# Shaping a minibinder against NusB

The target is NusB, a transcription antitermination protein from Stenotrophomonas maltophilia. Its site combines helices and loops, with small nonpolar side chains set among charged ones.

Target sequence: MNKNTQGKPSGKPVRRDGVDPVLRSRARRRAVQAIYAWQISGGNAQSLIAQFAHEQAREIADLAYFEALMHGVLDNRRDIDEALGPYLDRGIEEVDAIERAVLRLAGYELRYRLDVPYRVVINEAIESAKRFGSEHGHTYVNGVLDRAAVELRKVESGH

Starting binder, 81 residues: MNEEAIKKLEELLEEYKELRRTGEISPKQLQLLNYIYDNFEGLRDDIKRISESYYDEPSPRDYARYAIREIRKMIREAKRQ

Folding the sequences together gives this model.
Amino acid sequence: MNKNTQGKPSGKPVRRDGVDPVLRSRARRRAVQAIYAWQISGGNAQSLIAQFAHEQAREIADLAYFEALMHGVLDNRRDIDEALGPYLDRGIEEVDAIERAVLRLAGYELRYRLDVPYRVVINEAIESAKRFGSEHGHTYVNGVLDRAAVELRKVESGH
Amino acid sequence: MNEEAIKKLEELLEEYKELRRTGEISPKQLQLLNYIYDNFEGLRDDIKRISESYYDEPSPRDYARYAIREIRKMIREAKRQ
Repeated sequence: MNKNTQGKPSGKPVRRDGVDPVLRSRARRRAVQAIYAWQISGGNAQSLIAQFAHEQAREIADLAYFEALMHGVLDNRRDIDEALGPYLDRGIEEVDAIERAVLRLAGYELRYRLDVPYRVVINEAIESAKRFGSEHGHTYVNGVLDRAAVELRKVESGH
Repeated sequence: MNEEAIKKLEELLEEYKELRRTGEISPKQLQLLNYIYDNFEGLRDDIKRISESYYDEPSPRDYARYAIREIRKMIREAKRQ
């Protein structure tokens, strides 16, 4: 008996081609913005995630991925910050808030999303830093993550 | 024809066949995904789509079947160029 006849909430046809990388990139970018907002406001994480999901579902596009990223980052923030720490030139809380959010998201993916190639993680982080951050923030992000990946993705990087 | 890209895609195909058999992602599979992503810009979107589809498939075996199909399409397209 085929249980896949149950439709998805969106009403769209069931996709057989897998992930749409454009939609995943959009979800990552909104996750950066949500992490940034959380860092600035200090507010309740669950309320913030729900607010983004409610108000920006169309822009997020891949809501399941957005929510997985948000919970992953916030539930593991201490471990992520510790993993990044050796490669920062100052404490994580002293890094500009946009670059900090980008680094935390990418750090989560490097540490916990081993199904995503580390080069994809780094490239997506650089694109987010270019989009939202300072003129030279992407170079800093790249340098930190390139070094962190040597340790976090040893098998994949061939070290 | 880009012979290096085809060679790497054929190596990747063999790693996904092994994933189908064992249920375990190999180190070489991951290394090939990163290598192709870095060295063949025209394949970047395909690599992202295949790699990130892991969570959309109900099992590692189903994921491997999907990836094998997609990699074969990529090899055919590369040979036509």

Binder helix 2 lies against NusB P117 to N123, V155 and E156, while helix 3 runs past NusB V19 to R28 and D115. All structures and binding outcomes here are computational estimates, and none has been measured.

Each design adds swaps to the best binder so far, called the reference. Target residues are always marked as NusB's; the rest are the binder's.

## Along helices 2 and 3

Once L30→N and Q31→D are in the sequence, predicted affinity is lower. Both original residues rest against NusB E156, and Q31 hydrogen-bonds to the NusB V155 backbone. No reliable pose emerges, though an aspartate beside that glutamate could be repelled.

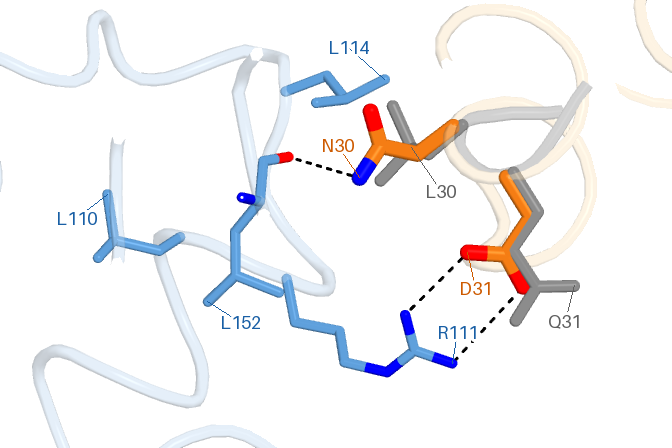
L30→N and Q31→D with NusB L110, R111, L114 and L152; old side chains are gray, new ones orange and target residues blue. The close-ups each come from a single predicted structure, whose polar contacts are dashed; the description keeps to bonds found in a majority of the models.

Relative to the reference, E52→T with Y54→H seems to leave modelled complex formation about the same. Threonine gives up the salt bridges to NusB R24 and R28, but the binder shifts and H54 hydrogen-bonds to the backbone of NusB G18 and V19. Gains may offset losses, and neither swap is kept.

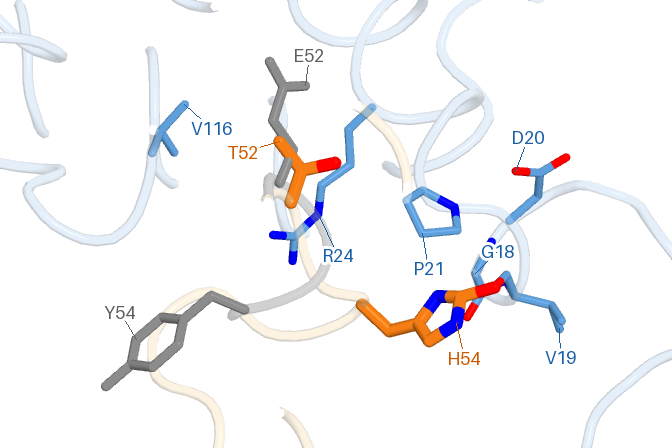
E52→T and Y54→H with NusB G18, V19, R24 and V116.

The design with D45→S and Y54→F is classed as likely to reduce predicted affinity. D45 only grazes NusB P21, while Y54 leans on NusB D115. The new placement is uncertain, and these modest contacts don't explain the loss.

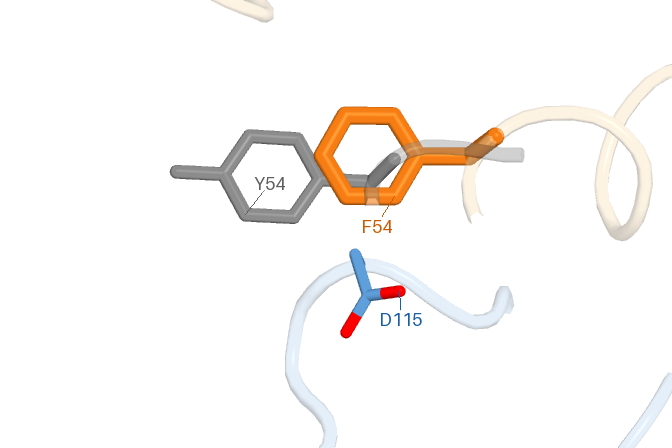
Y54→F with NusB D115.

With N34→E, S53→Y and R69→E, the binder is predicted to hold NusB far less firmly. N34 hydrogen-bonds to NusB E156 and to the backbone of NusB Y118 and R119. A longer, charged glutamate probably fits that network poorly, though three swaps and an unresolved pose leave the blame open.

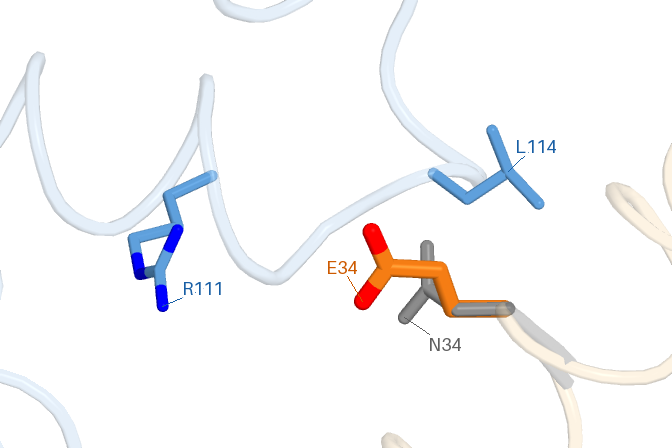
N34→E with NusB R111 and L114.

After G42→N, S51→D and Y55→L, expected affinity is roughly unchanged. The binder docks differently: position 51 moves from NusB P117 to NusB V155, and position 55 leaves NusB R113 and D115 for the target's N terminus. That says little about tolerance in the original pose, and the start remains the reference.

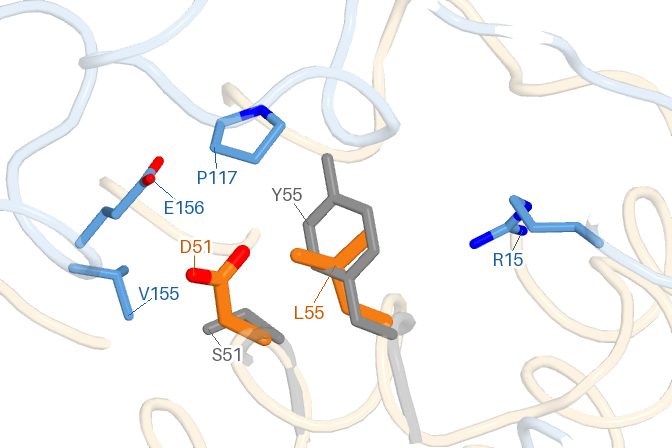
S51→D and Y55→L with NusB R15, P117, V155 and E156.

Against the reference, N34→Y with S53→R appears to strongly disfavor the modelled complex. Both original residues hydrogen-bond to target backbone, S53 at NusB V19. Bulkier replacements may not fit so close to the main chain, and no dependable pose is found.

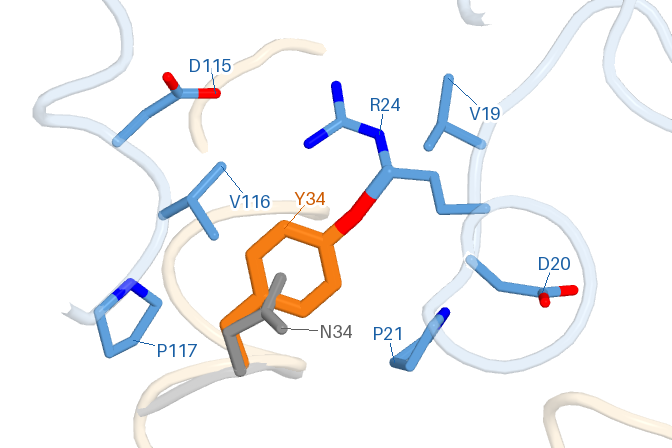
N34→Y with NusB V19, R24, D115 and P117.

For N34→D with D45→G, the predicted verdict is a large loss of affinity. Aspartate keeps asparagine's size but cannot donate a hydrogen bond to NusB E156, and would probably repel it. Glycine may also loosen helix 3. The pose is unresolved.

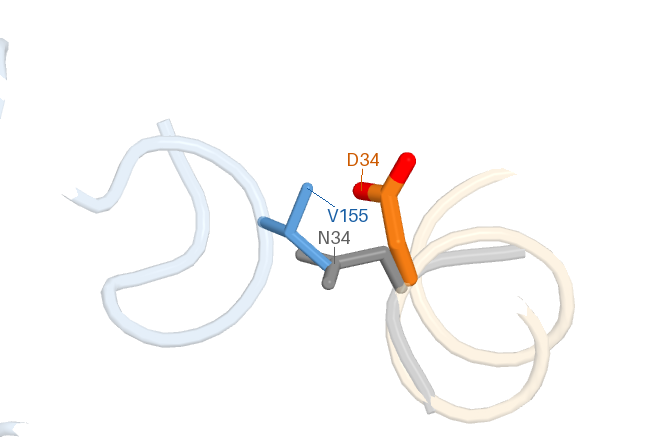
N34→D with NusB V155.

## Helix 3 and the rim of the site

With I50→L and Y55→F, the binder is predicted to grip NusB far more firmly. Y55 lies against charged NusB R113 and D115, whereas F55 settles on NusB A64, Y65 and A68, a more hydrophobic patch that plausibly suits a ring without a hydroxyl. L50 makes no lasting target contact but could adjust the binder's own packing, so the credit stays with the pair. This becomes the reference.

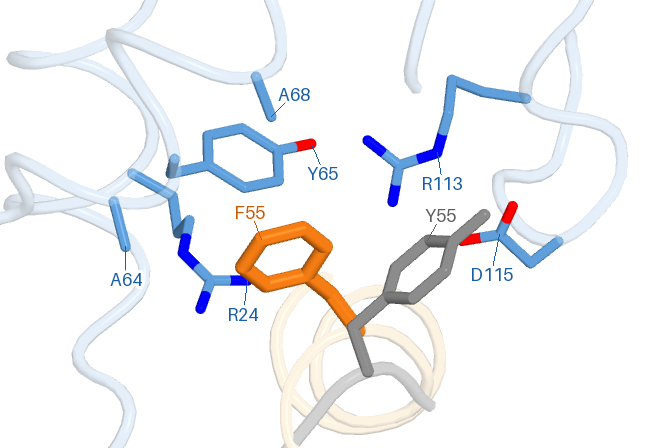
Y55→F with NusB A64, Y65, A68, R113 and D115.

Once L30→M and Y54→M are added, predicted affinity is probably lower. M30 extends its reach from NusB E156 to NusB D115 and P117, but M54 only brushes that aspartate, and K48 loses hold of NusB P21. The losses may outweigh the gains, and the reference stands.

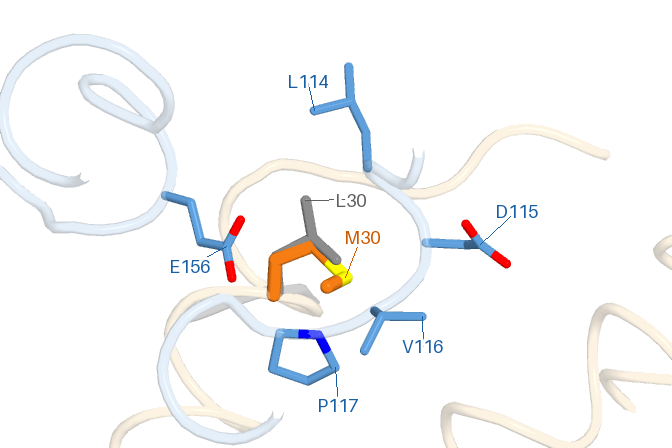
L30→M with NusB D115, P117 and E156.

Compared with the reference, N34→D with F55→L seems to work heavily against computed complex formation. The pair removes both the hydrogen-bonding amide and the ring lying on NusB A64, Y65 and A68. Either loss could explain why the binder finds no convincing position.

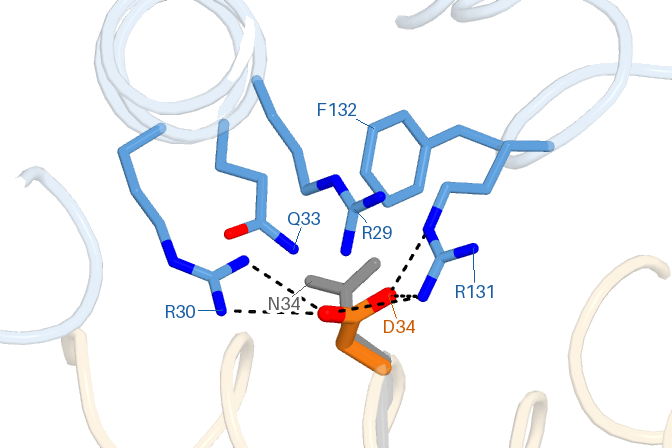
N34→D with NusB R29, R30, Q33, R131 and F132.

The P27→D and Y54→F design is classed as strongly affinity-reducing in the prediction. P27 sits on NusB V155, a nonpolar partner unlikely to suit aspartate. The pose is unreliable, however, and F54 has now appeared in two losing designs, so it may share the blame.

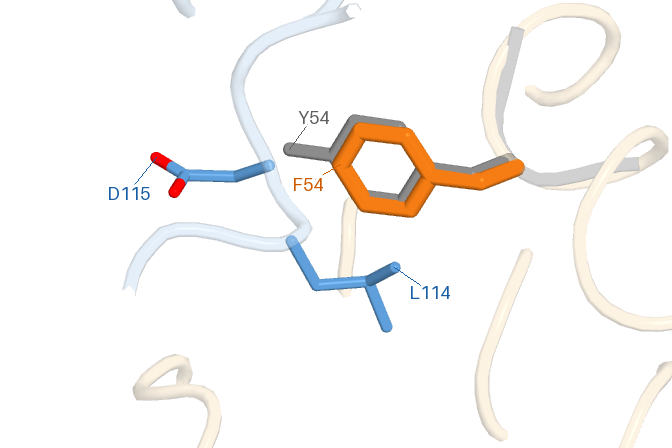
Y54→F with NusB L114 and D115.

## The middle of the interface and helix 2

With K48→G and E70→L, the modelled hold on NusB is far weaker. K48 lies along NusB P21, V120 and E124, hydrogen-bonding to NusB S25 and the proline's backbone. Glycine has no side chain to do this, and the binder docks elsewhere. Removing E70's charge from beside NusB D17 evidently fails to compensate.

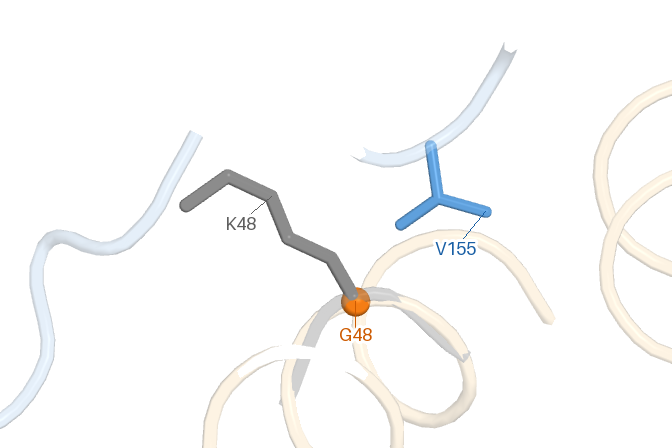
K48→G with NusB V155.

Once N34→L and K48→Q are in place, expected affinity is far lower. Leucine is close to asparagine in size but makes no side-chain hydrogen bonds, while glutamine lacks lysine's charge and reach. Two polar anchors are probably disturbed together, and no trustworthy pose remains.

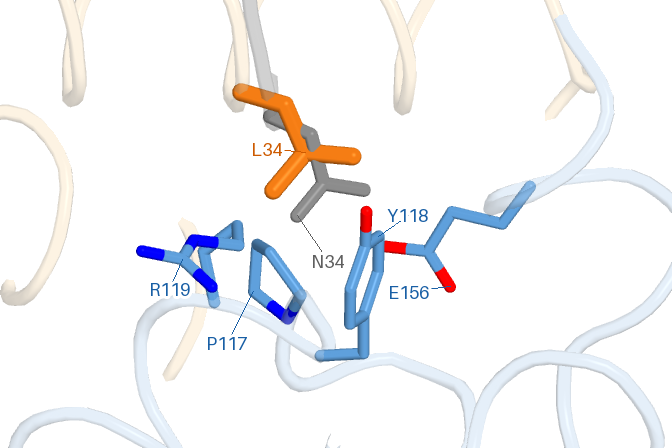
N34→L with NusB P117, Y118, R119 and E156.

Relative to the reference, L30→M with Q31→K seems to slightly favor the predicted complex. M30 again adds packing on NusB D115 and P117. K31 gives up the hydrogen bond to NusB V155 but stays against NusB E156, where its positive charge may help, although no salt bridge appears. Both swaps are kept. Since M30 also featured in a probable loss, its companion swap seems to matter.

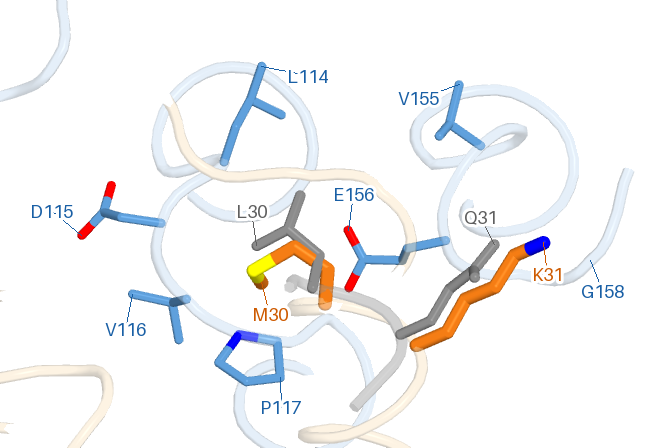
L30→M and Q31→K with NusB D115, P117, V155 and E156.

Y37→N with R49→W comes out as sharply reducing computed affinity. Y37 covers NusB R119 and V120 and hydrogen-bonds to NusB N123, while R49 rests on NusB P21. Asparagine is probably too short to replace the ring, and tryptophan may crowd the proline, but no clear pose separates these ideas.

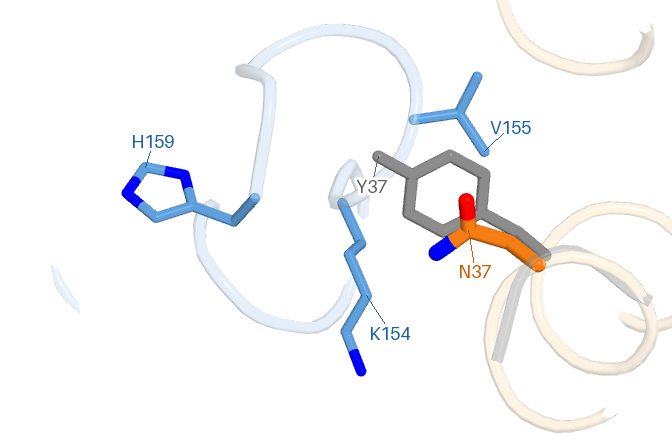
Y37→N with NusB K154, V155 and H159.

## Charged contacts and the supporting helices

With D45→Y, Y54→M and I71→V, the binder is expected to hold NusB slightly more firmly. Y45 only skims NusB D20 and P21, M54 keeps the tyrosine's contact with NusB D115, and V71 has no steady target partner. The contacts offer no clear reason for the gain. All three swaps join the reference.

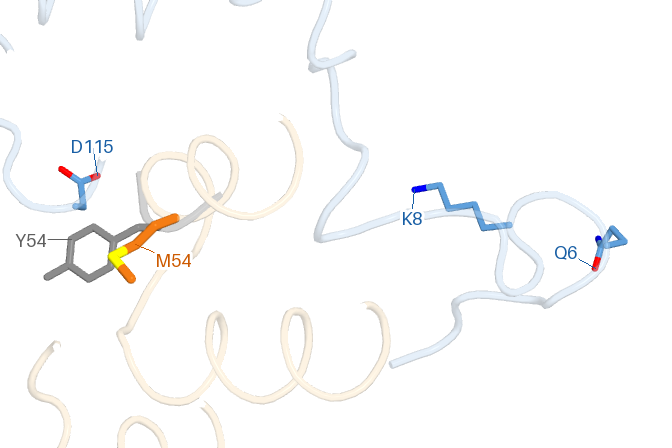
Y54→M with NusB Q6, K8 and D115.

After K31→R and D38→W, predicted affinity drops steeply. D38 forms a salt bridge with NusB R119, which tryptophan cannot replace. Arginine preserves the charge that K31 presents to NusB E156, making position 38 the likelier cause, though the new pose is uncertain.

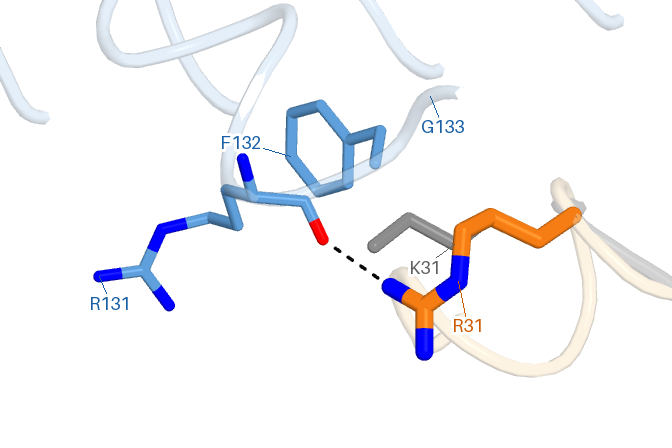
K31→R with NusB R131, F132 and G133.

Set against the reference, A5→E with R20→L seems to disfavor the modelled complex. Both lie in helix 1, without stable target contacts before or after. Elsewhere, E52 loses packing on NusB R24 and M30 gains some on NusB D115, so the effect is presumably indirect.

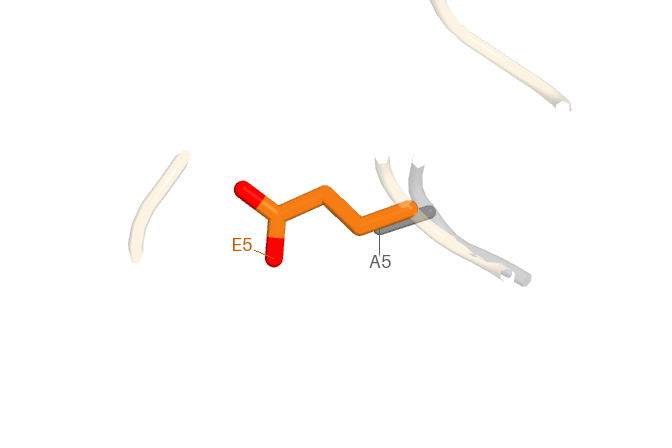
A5→E, with no target residue near enough to draw.

For I25→R with E52→N, the prediction is a large reduction in affinity. I25, in a loop, touches NusB D115, while E52 lies against NusB R24 and forms a salt bridge with NusB R28. No credible pose results. The lost charge may matter, but the earlier T52 design lost it at little overall cost, so R25 may contribute too.

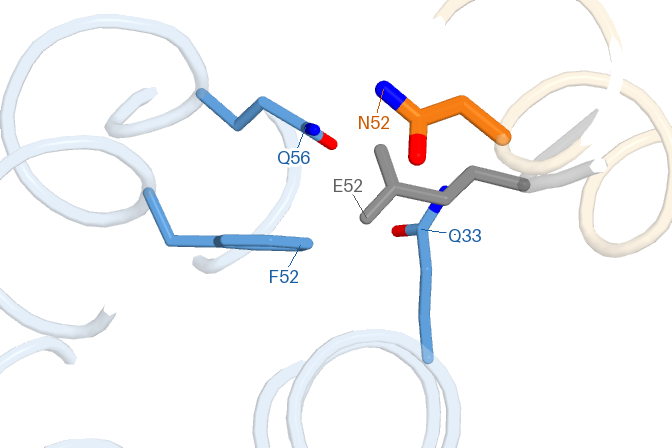
E52→N with NusB Q33, F52 and Q56.

## What the NusB site wants

The best design carries L30→M, Q31→K, D45→Y, I50→L, Y54→M, Y55→F and I71→V. It has a confidently modelled interface and is predicted to bind far better than the start.

Final sequence: MNEEAIKKLEELLEEYKELRRTGEISPKQMKLLNYIYDNFEGLRYDIKRLSESMFDEPSPRDYARYAIREVRKMIREAKRQ

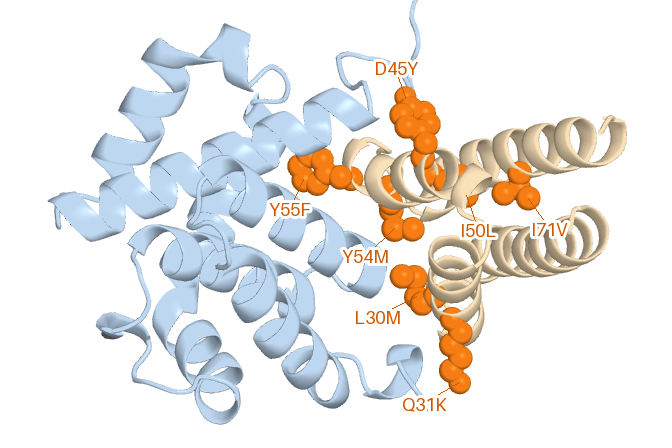
The final complex, with NusB pale blue, the binder pale orange and side chains that differ from the start as orange spheres.

On helix 2, the predictions favor a small neutral amide at 34, bonding to NusB E156 and the backbone of NusB Y118 and R119. Every design replacing it fares far worse, though always alongside other swaps. They also favor tyrosine at 37 for packing and hydrogen bonding, an acid at 38 for NusB R119, and proline at 27 against NusB V155. Methionine at 30 with lysine at 31 adds a little.

On helix 3, they favor lysine at 48 reaching NusB S25, and phenylalanine at 55 on the patch around NusB Y65, paired with leucine at 50. Glutamate at 52 suits the nearby target arginines, though it seems replaceable in a shifted pose, and position 54 accepts more than one kind of side chain, depending on context.

The predictions argue against acids at 27, 31 and 34, bulky or nonpolar replacements at 34 and 38, and shorter side chains at 37 and 48. Even helix 1, away from the interface, is not automatically safe to change.